# Interface mutations in a minibinder against a Mycobacterium ostraviense dehydrogenase

The starting design is a 90-residue minibinder that sets two helices, a strand and nearby loops against a dehydrogenase from Mycobacterium ostraviense.

Target sequence, possibly a single domain: MLPRRCHSKLPSSRLCKIKPGSEVSAKAGEAHVTAATMHGLAYADLLAAIRFIAPYSGYPAAADALARLQQVAAETGMDTSDLDELPVPGVVDAVLGRLDSTDEWTTEFVDRQLSWAWSEDRLSMRERAIMALTSDVALRALDESFRRHVEIALDAGLGKDGVRDVVRFCAEHGIARVAAALRTLDNVLSA

Starting design: MEINVVVTKKGDIEISSDSDKVGLLLTPEVVEKLKEAAKTSKSPSEFMDKAQEVIVKQINKSSKELSNSIYPQEARQEGDTFYLYILVIN

Predicted structure:
């Protein structure tokens, strides 16, 4: 059974039907972009989502998603003319916290990419948290970064049941993946 | 499109890219601003702050084709030479 209740539990979430192209498979990413355009999201919304997930999914996957978005936009006649200006990235305050790394390149490079992604203000903090959690489950990235994304989601008002529903919504990426994420989530929420 | 810029504090600059469209982003005006950033910066972080501002402003001014792209950027420094990497995803 598909998790339809996840959609109804995410108030004003226009990205509820979007599955970011965080998957390894380009074919699954194409299906998610197509479904999102059928639900009335603007081109600029989808572009912002792809920009946000790029450092999480990897840039090759983001490039595939962008190419598919442009193809769908041309096929369906989406308005591509009303785009937001890109934010000039600042030093990210502690939204994500420090990566657990001693490597200076990782700190400088990764922090800048994440700072830029989380500066994307077309997407709400709630929407960004949902996308980050979805990416974490899809990539099996269930470490300290996942814990931080759960905290951000709770601060954005999802509640514990809402966060569980986001994780459950990822079941199309693999039932074992979701089961592992739910166990990790229970540990995070009980701490 | 991958873009590599090697620029020294003296203003020597070398640009390489796998695309003929690099000129849409690295206009003569942008190139001069990158040279000035290299001349005035004391760290790769300071250089990257200035370079990102120049690059993002050019993206925001340019055609919609550039605005549809993803532009991850990084910089490094070795001595008086800065290395700027830009990935343009179209």
């Amino acid at each position: 059974m598909l998790p339809r209740r996840c959609h109804s539990k995410l108030p004003s979430s226009r990205l509820c039907k979007i599955k970011p192209g965080s998957e390894v498979s380009a074919k699954a990413g194409e299906a998610h972009v197509t479904a999102a355009t059928m639900h009335g999201l603007a081109y600029a919304d989808l572009l912002a989502a792809i920009r946000f997930i790029a450092p999480y999914s990897g840039y090759p996957a983001a490039a595939d998603a962008l190419a598919r978005l442009q193809q769908v936009a041309a096929e369906t006649g989406m308005d591509t003319s009303d785009l937001d200006e890109l934010p000039v990235p600042g030093v990210v305050d502690a939204v994500l916290g420090r990566l657990d790394s001693t490597d200076e390149w990782t700190t400088e490079f990764v922090d800048r990419q994440l700072s830029w992604a989380w500066s994307e203000d077309r997407l709400s903090m709630r929407e960004r948290a949902i996308m980050a959690l979805t990416s974490d489950v899809a990539l099996r990235a269930l470490d300290e970064s996942f814990r931080r994304h759960v905290e951000i989601a709770l601060d954005a008002g999802l509640g514990k049941d809402g966060v569980r529903d986001v994780v459950r919504f990822c079941a199309e990426h693999g039932i074992a993946r979701v089961a592992a994420a739910l166990r990790t989530l229970d540990n995070v929420l009980s701490a | 499109m991958e873009i590599n810029v090697v620029v020294t504090k003296k203003g020597d600059i070398e640009i390489s890219s796998d695309s003929d469209k690099v000129g849409l982003l690295l206009t003569p005006e942008v190139v001069e601003k990158l040279k000035e950033a290299a001349k005035t910066s004391k760290s790769p972080s300071e250089f990257m702050d200035k370079a990102q501002e120049v690059i993002v402003k050019q993206i925001n001014k340019s055609s919609k084709e550039l605005s549809n792209s993803i532009y991850p950027q990084e910089a490094r420094q070795e001595g008086d030479t800065f290395y700027l990497y830009i990935l343009v995803i179209n």

The binder's second helix runs from target Arg112 to the target loop spanning Leu83 to Pro89. Its third helix meets target Tyr43 and Arg51, the following loop rests on Tyr59, and its third strand lies along Trp105, Phe109 and Gln113. All structures and outcomes here reflect a computational model's view of the interface, not laboratory measurements.

Each candidate is compared with the working design, the best one up to that point.

## Pro44Asn

Pro44, in the binder's second helix, has no consistent contact with the target. Replacing it with asparagine is predicted to be helpful, and the mutation is kept. Asn44 only grazes target Glu108, but binder Val56 gains contact with target Pro89, and binder Lys57 with Val88. Removing the proline may let the helix settle better against the target loop.

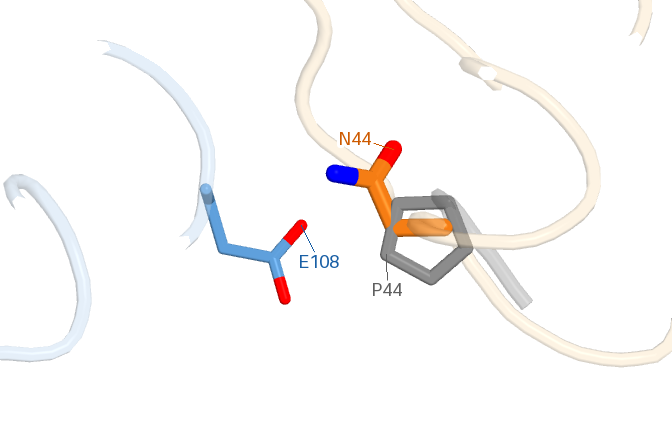
Pro44Asn beside target Glu108, with the old side chain in gray, the new one in orange and the target in blue. Each close-up shows one of several predicted models, with close polar atoms joined by dashes; only those that persist from model to model count as bonds in the text.

## Met48Gly

Binder Met48 rests against target Arg112. Glycine here is expected to reduce affinity, so methionine stays. Gly48 hardly reaches Arg112, although binder Ile59 picks up target Leu86. Glycine probably costs both side-chain packing and helix stability.

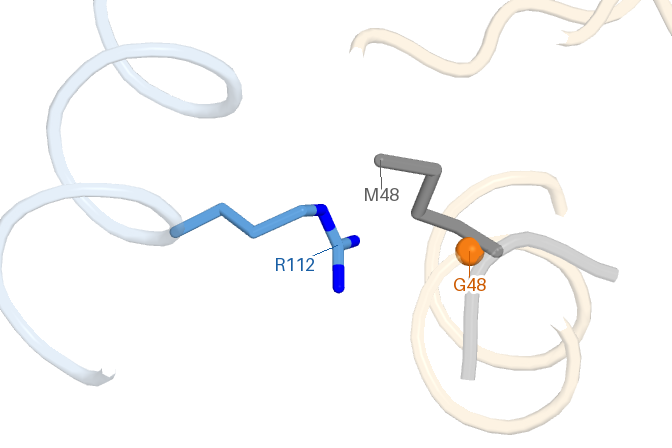
Met48Gly beside target Arg112.

## Ser45Gln/Ser67Asp

Binder Ser45 hydrogen-bonds to target Arg112 through side chain and backbone, while the backbone of binder Ser67 bonds to target Arg51. The pair is predicted to be severely damaging and is dropped. The binder can no longer be placed reliably, so new contacts cannot be read. Glutamine might crowd Arg112, or aspartate might repel target Asp84 and Glu85, but neither mutation is tested alone.

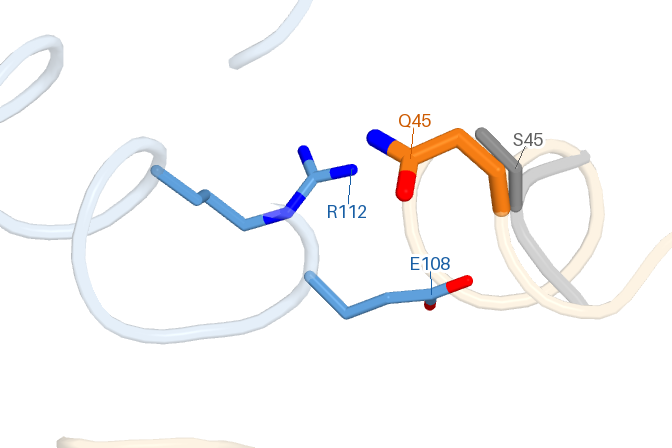
Ser45Gln with target Glu108 and Arg112.

## Lys57Arg/Ser67Arg

Binder Lys57 lies against target Val88, and Ser67, in the third helix, offers only its backbone bond to target Arg51. Together the arginines are expected to enhance affinity, and both enter the working design. Arg57 stays on Val88. Arg67 keeps the Arg51 bond, adds one to the backbone of target Leu83, and lies along Leu83 and Glu85. Nearby, binder Ile70 moves from target Tyr59 and Ala62 toward Arg51. Reaching the acidic loop with a long, positive side chain is a plausible benefit, though this candidate cannot separate the two mutations.

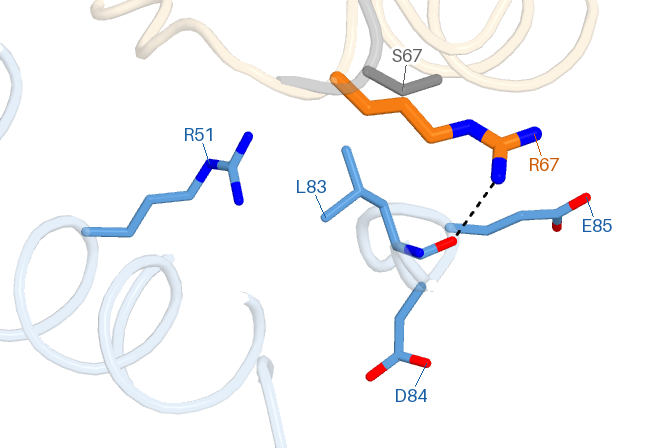
Ser67Arg with target Arg51, Leu83, Asp84 and Glu85, the old binder overlaid on the new pose.

## Pro72Trp/Glu74Leu

The binder's loop residue Pro72 touches target Tyr59, and Glu74, on its third strand, hydrogen-bonds to target Trp105 and contacts Phe109. This candidate is predicted to be harmful and is set aside. Trp72 meets Tyr59 and Phe109, while Leu74 rests on Trp105 and Phe109 without the hydrogen bond. The added hydrophobic contact may not repay the loss of that bond or of proline's rigidity.

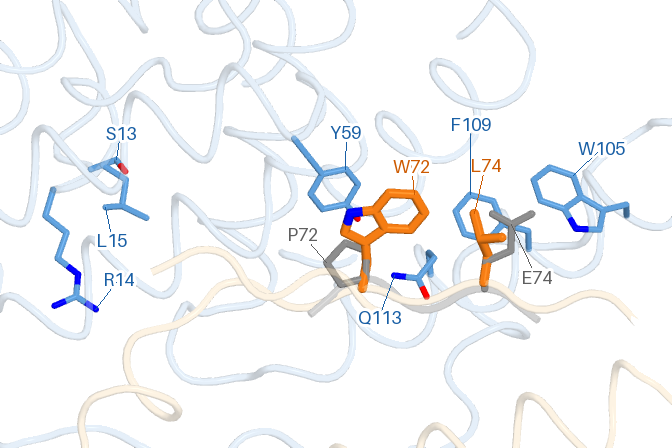
Pro72Trp/Glu74Leu with target residues including Tyr59, Trp105, Phe109 and Gln113.

## Glu53Lys

Glu53, on the binder's second helix, contacts target Val88. The charge reversal is predicted to be advantageous and is carried forward. Lys53 covers Pro89 as well as Val88. The broader packing may account for this, and a positive charge may also suit a loop that carries acidic residues.

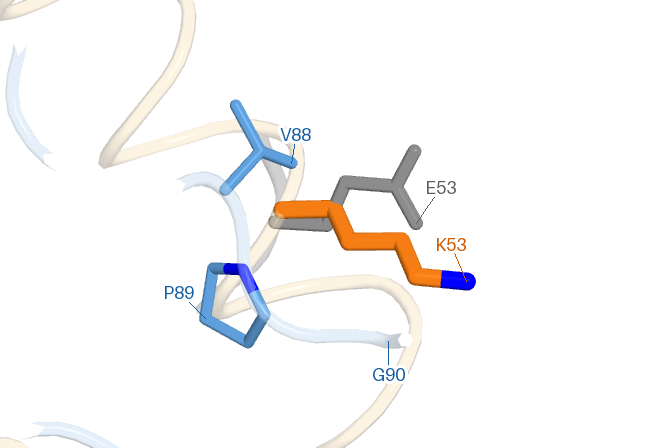
Glu53Lys with target Val88, Pro89 and Gly90.

## Asn60Tyr

Binder Asn60 touches target Glu85 and hydrogen-bonds to the backbone of Leu86. Tyrosine is expected to reduce affinity sharply and is not adopted. The binder shifts: Tyr60 bonds to target Arg51 and lies across Leu86 to Pro89, while binder Lys53 loses Val88 and binder Val56 loses Leu86. The ring seems to disturb an alignment that the small amide helps maintain.

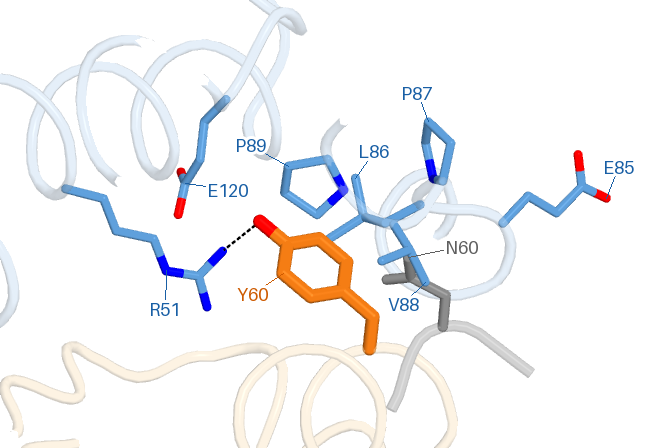
Asn60Tyr with target Arg51, Glu85 to Pro89, and Glu120.

## Ile70Ala

Ile70, in the loop after the binder's third helix, nestles among target Ile50, Arg51 and Leu66. Trimming it to alanine is predicted to be very harmful, and isoleucine remains. Ala70 touches only Arg51. A methyl group is probably too small to cover this largely hydrophobic patch.

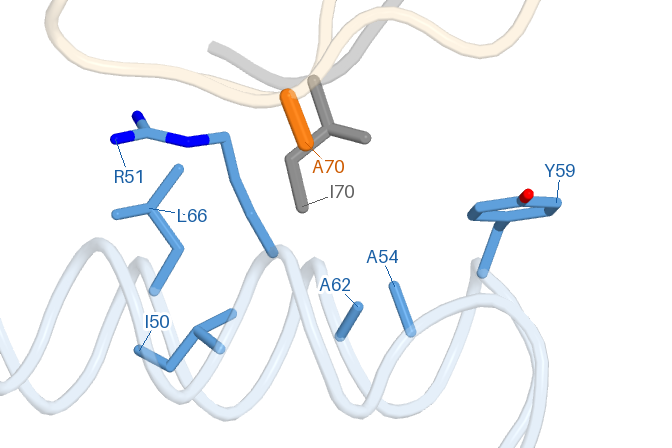
Ile70Ala with target residues including Ile50, Arg51 and Leu66.

## Ile70Arg

Arginine next replaces the same isoleucine, which contacts target Ile50, Arg51 and Leu66. Affinity is expected to fall steeply, so the working design stands. No dependable binding arrangement emerges. A positive charge would presumably be hard to bury among hydrophobic residues and beside Arg51.

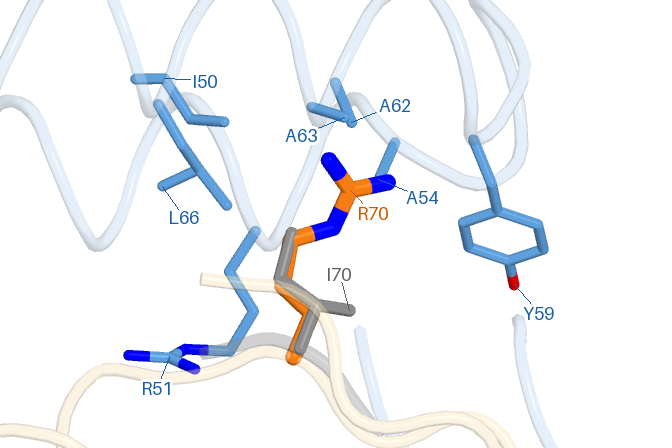
Ile70Arg overlaid on the earlier design's pose, with target residues including Ile50, Arg51 and Leu66.

## Pro72Val

Binder Pro72, which leans on target Tyr59, becomes valine. The mutation is predicted to be highly damaging and is discarded. The binder's placement becomes uncertain, leaving no contacts to explain the result. Proline may hold the loop in shape, but the earlier candidate with Trp72 still docks, so valine's branching close to the backbone may be an additional problem.

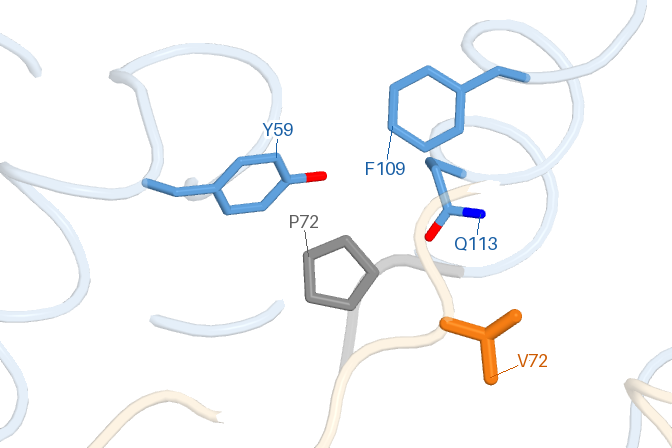
Pro72Val overlaid on the earlier design's pose, with target Tyr59, Phe109 and Gln113.

## Ile70Gln

This candidate puts glutamine where binder Ile70 meets target Ile50, Arg51 and Leu66. It is expected to reduce affinity greatly and is not retained. The model again finds no reliable fit. Because glutamine is neutral and of broadly similar size, polarity even without charge appears to suit this patch poorly.

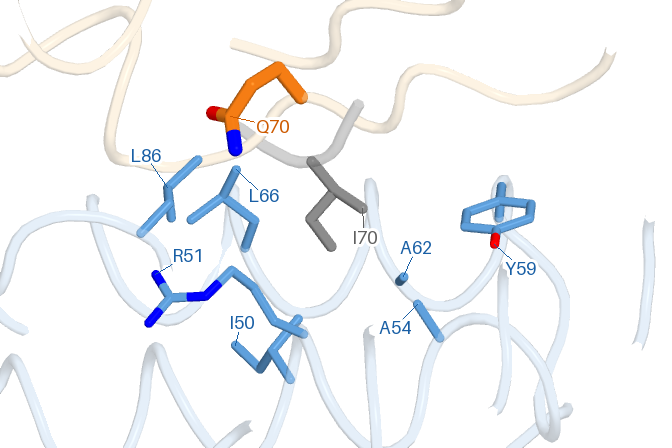
Ile70Gln with target residues including Ile50, Arg51, Leu66 and Leu86.

## Arg67Ser

Binder Arg67 now stretches along target Leu83, Asp84 and Glu85, with hydrogen bonds to Arg51 and the Leu83 backbone. Restoring the original serine is predicted to be strongly harmful, so arginine stays. Ser67 keeps only the backbone bond to Arg51, and binder Ile70 slips from target Ile50 and Arg51 toward Tyr59 and Ala62. With Arg57 unchanged, this isolates the value of Arg67, which probably holds the target loop and helps seat Ile70.

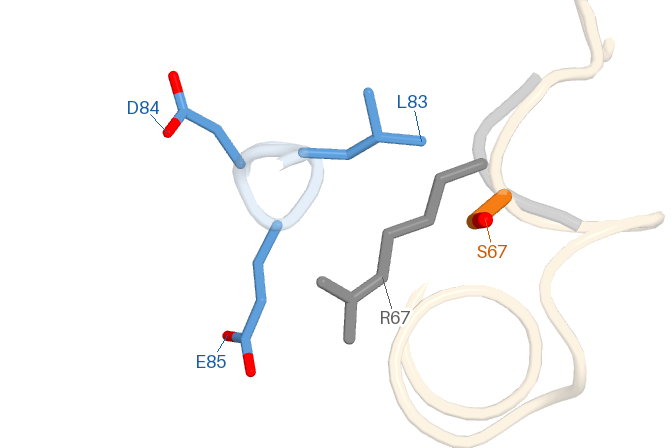
Arg67Ser with target Leu83, Asp84 and Glu85.

## Asn90Tyr

Asn90, at the binder's C-terminus, brushes target Ala63 and Leu66. Tyrosine is predicted to be damaging and is left out. Tyr90 makes only glancing contact with target Leu66 and Gln70. Binder Tyr71 gains target Trp116, but binder Arg67 loses Glu85 and binder Ile70 trades Ile50 for Tyr59. The ring's own contacts do not explain the outcome.

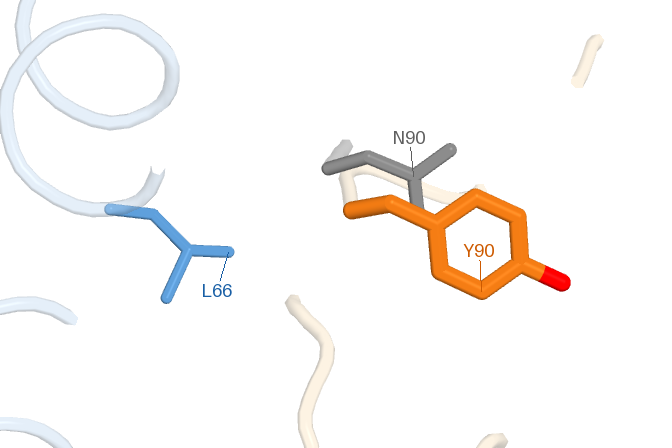
Asn90Tyr beside target Leu66.

## Gln73Asn

Gln73, on the binder's third strand, hydrogen-bonds through its backbone to target Gln113. Shortening it to asparagine is expected to reduce affinity, and glutamine is kept. The backbone bond survives, while binder Ile70 leaves target Ile50 and Arg51 for Tyr59. The effect may therefore be indirect, through the seating of the preceding loop.

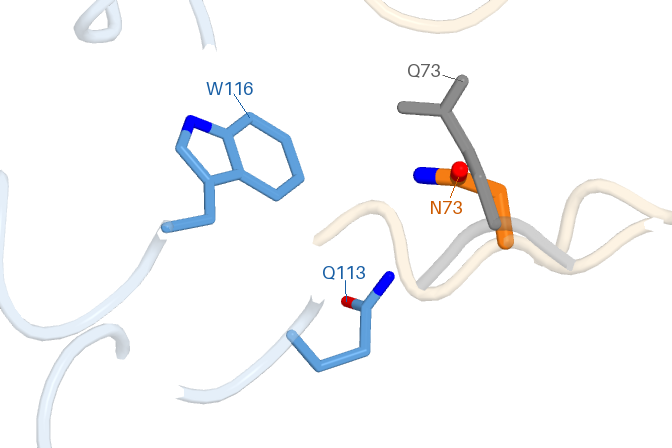
Gln73Asn with target Gln113 and Trp116.

## Lys64Trp

Lys64, on the binder's third helix, only skims target Leu83. Tryptophan is predicted to be very damaging and is not carried forward. Trp64 contacts target Thr80, Ser81 and Leu83 and bonds to the Thr80 backbone, while binder Ile70 loses target Ile50. The local gains do not explain the result; the bulky ring may displace the binder, or lysine's charge may matter near the acidic loop.

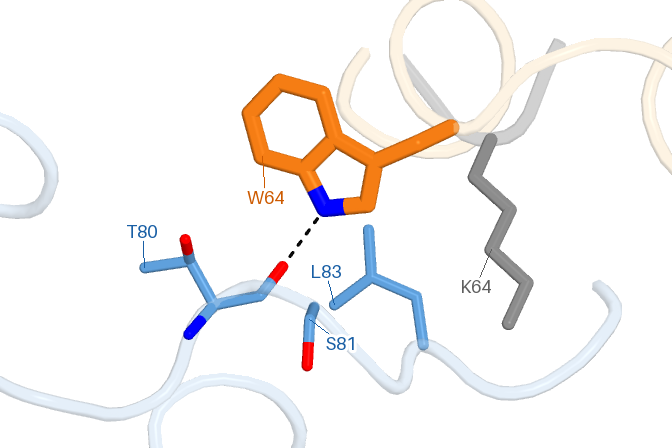
Lys64Trp with target Thr80, Ser81 and Leu83, the old binder overlaid on the new pose.

## Ile70Tyr

Tyrosine takes the place of binder Ile70, the residue lodged against target Ile50, Arg51 and Leu66. The mutation is predicted to be harmful, though less so than the others at this position, and isoleucine is retained. Tyr70 keeps Arg51, exchanges Ile50 and Leu66 for target Ala54, Tyr59 and Trp116, and hydrogen-bonds to Gln113. Its ring probably supplies some of the needed hydrophobic bulk, but in a less suitable shape.

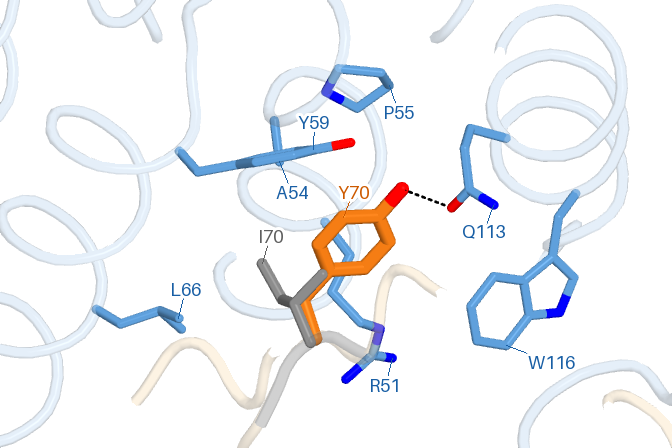
Ile70Tyr with target residues including Arg51, Ala54, Tyr59, Gln113 and Trp116.

## Arg67Asn

Binder Arg67, which bonds to target Arg51 and Leu83 and lies along Leu83 to Glu85, becomes asparagine. Lower affinity is expected, and the working design is unchanged. Asn67 keeps the Arg51 bond and finds the backbone of target Asp84, but the packing along the loop disappears, and binder Ile70 loses Ile50 and Arg51. Retaining a bond to the loop may be why asparagine costs less than serine.

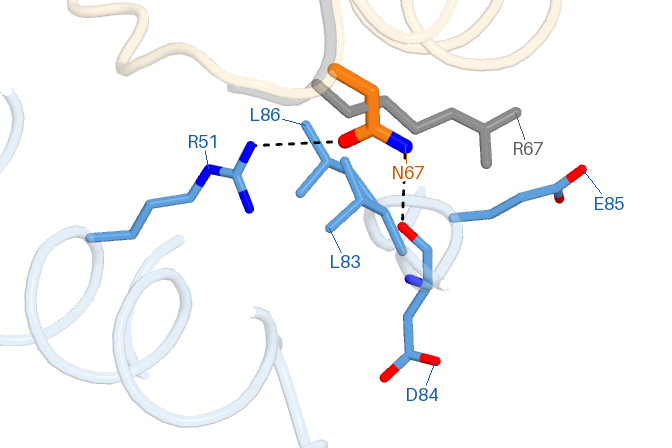
Arg67Asn with target Arg51 and Leu83 to Leu86.

## Gln73Ser

Serine replaces binder Gln73, whose backbone bonds to target Gln113. This is predicted to be harmful, so glutamine remains. Ser73 preserves the bond, and binder Arg67 gains a salt bridge to target Glu85, yet binder Ile70 loses target Ile50. As with asparagine, the shorter side chain may unsettle the neighbouring loop, although the contacts give no firm explanation.

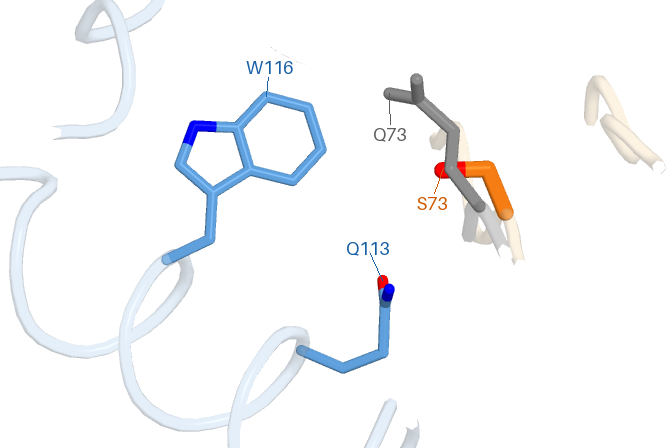
Gln73Ser with target Gln113 and Trp116.

## Pro44Asn/Glu53Lys/Lys57Arg/Ser67Arg

The best design of the series combines these four mutations, which together are expected to enhance affinity greatly over the start. Its interface is modelled with confidence.

Final design: MEINVVVTKKGDIEISSDSDKVGLLLTPEVVEKLKEAAKTSKSNSEFMDKAQKVIVRQINKSSKELRNSIYPQEARQEGDTFYLYILVIN

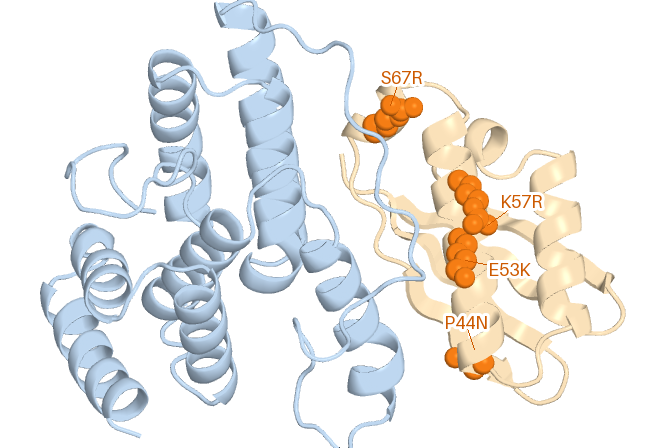
The final complex, with the target in pale blue, the binder in pale orange and the side chains that differ from the start as orange spheres.

The predictions favor a binder that covers the target's Ile50 and Leu66 patch while holding its Leu83 to Pro89 loop. At binder position 70 they prefer a medium-sized aliphatic side chain, isoleucine, over small, polar, charged or aromatic ones. Along the target loop they favor long, positive side chains at binder positions 67 and 53 and a compact hydrogen-bonding asparagine at 60. Binder Arg57 is compatible with this arrangement but is never tested alone.

Elsewhere on the binder, they favor asparagine over proline at 44, methionine at 48 against target Arg112, lysine at 64, proline at 72 and glutamine at 73. The hydrogen bonds of binder Ser45 and Glu74 seem worth keeping, though that evidence comes from paired mutations. The predictions argue against glycine at 48 and large aromatic residues at 60, 64 and 90. Extra contacts at the edge of the site bring no predicted benefit in the candidates where binder Ile70 also loses target Ile50.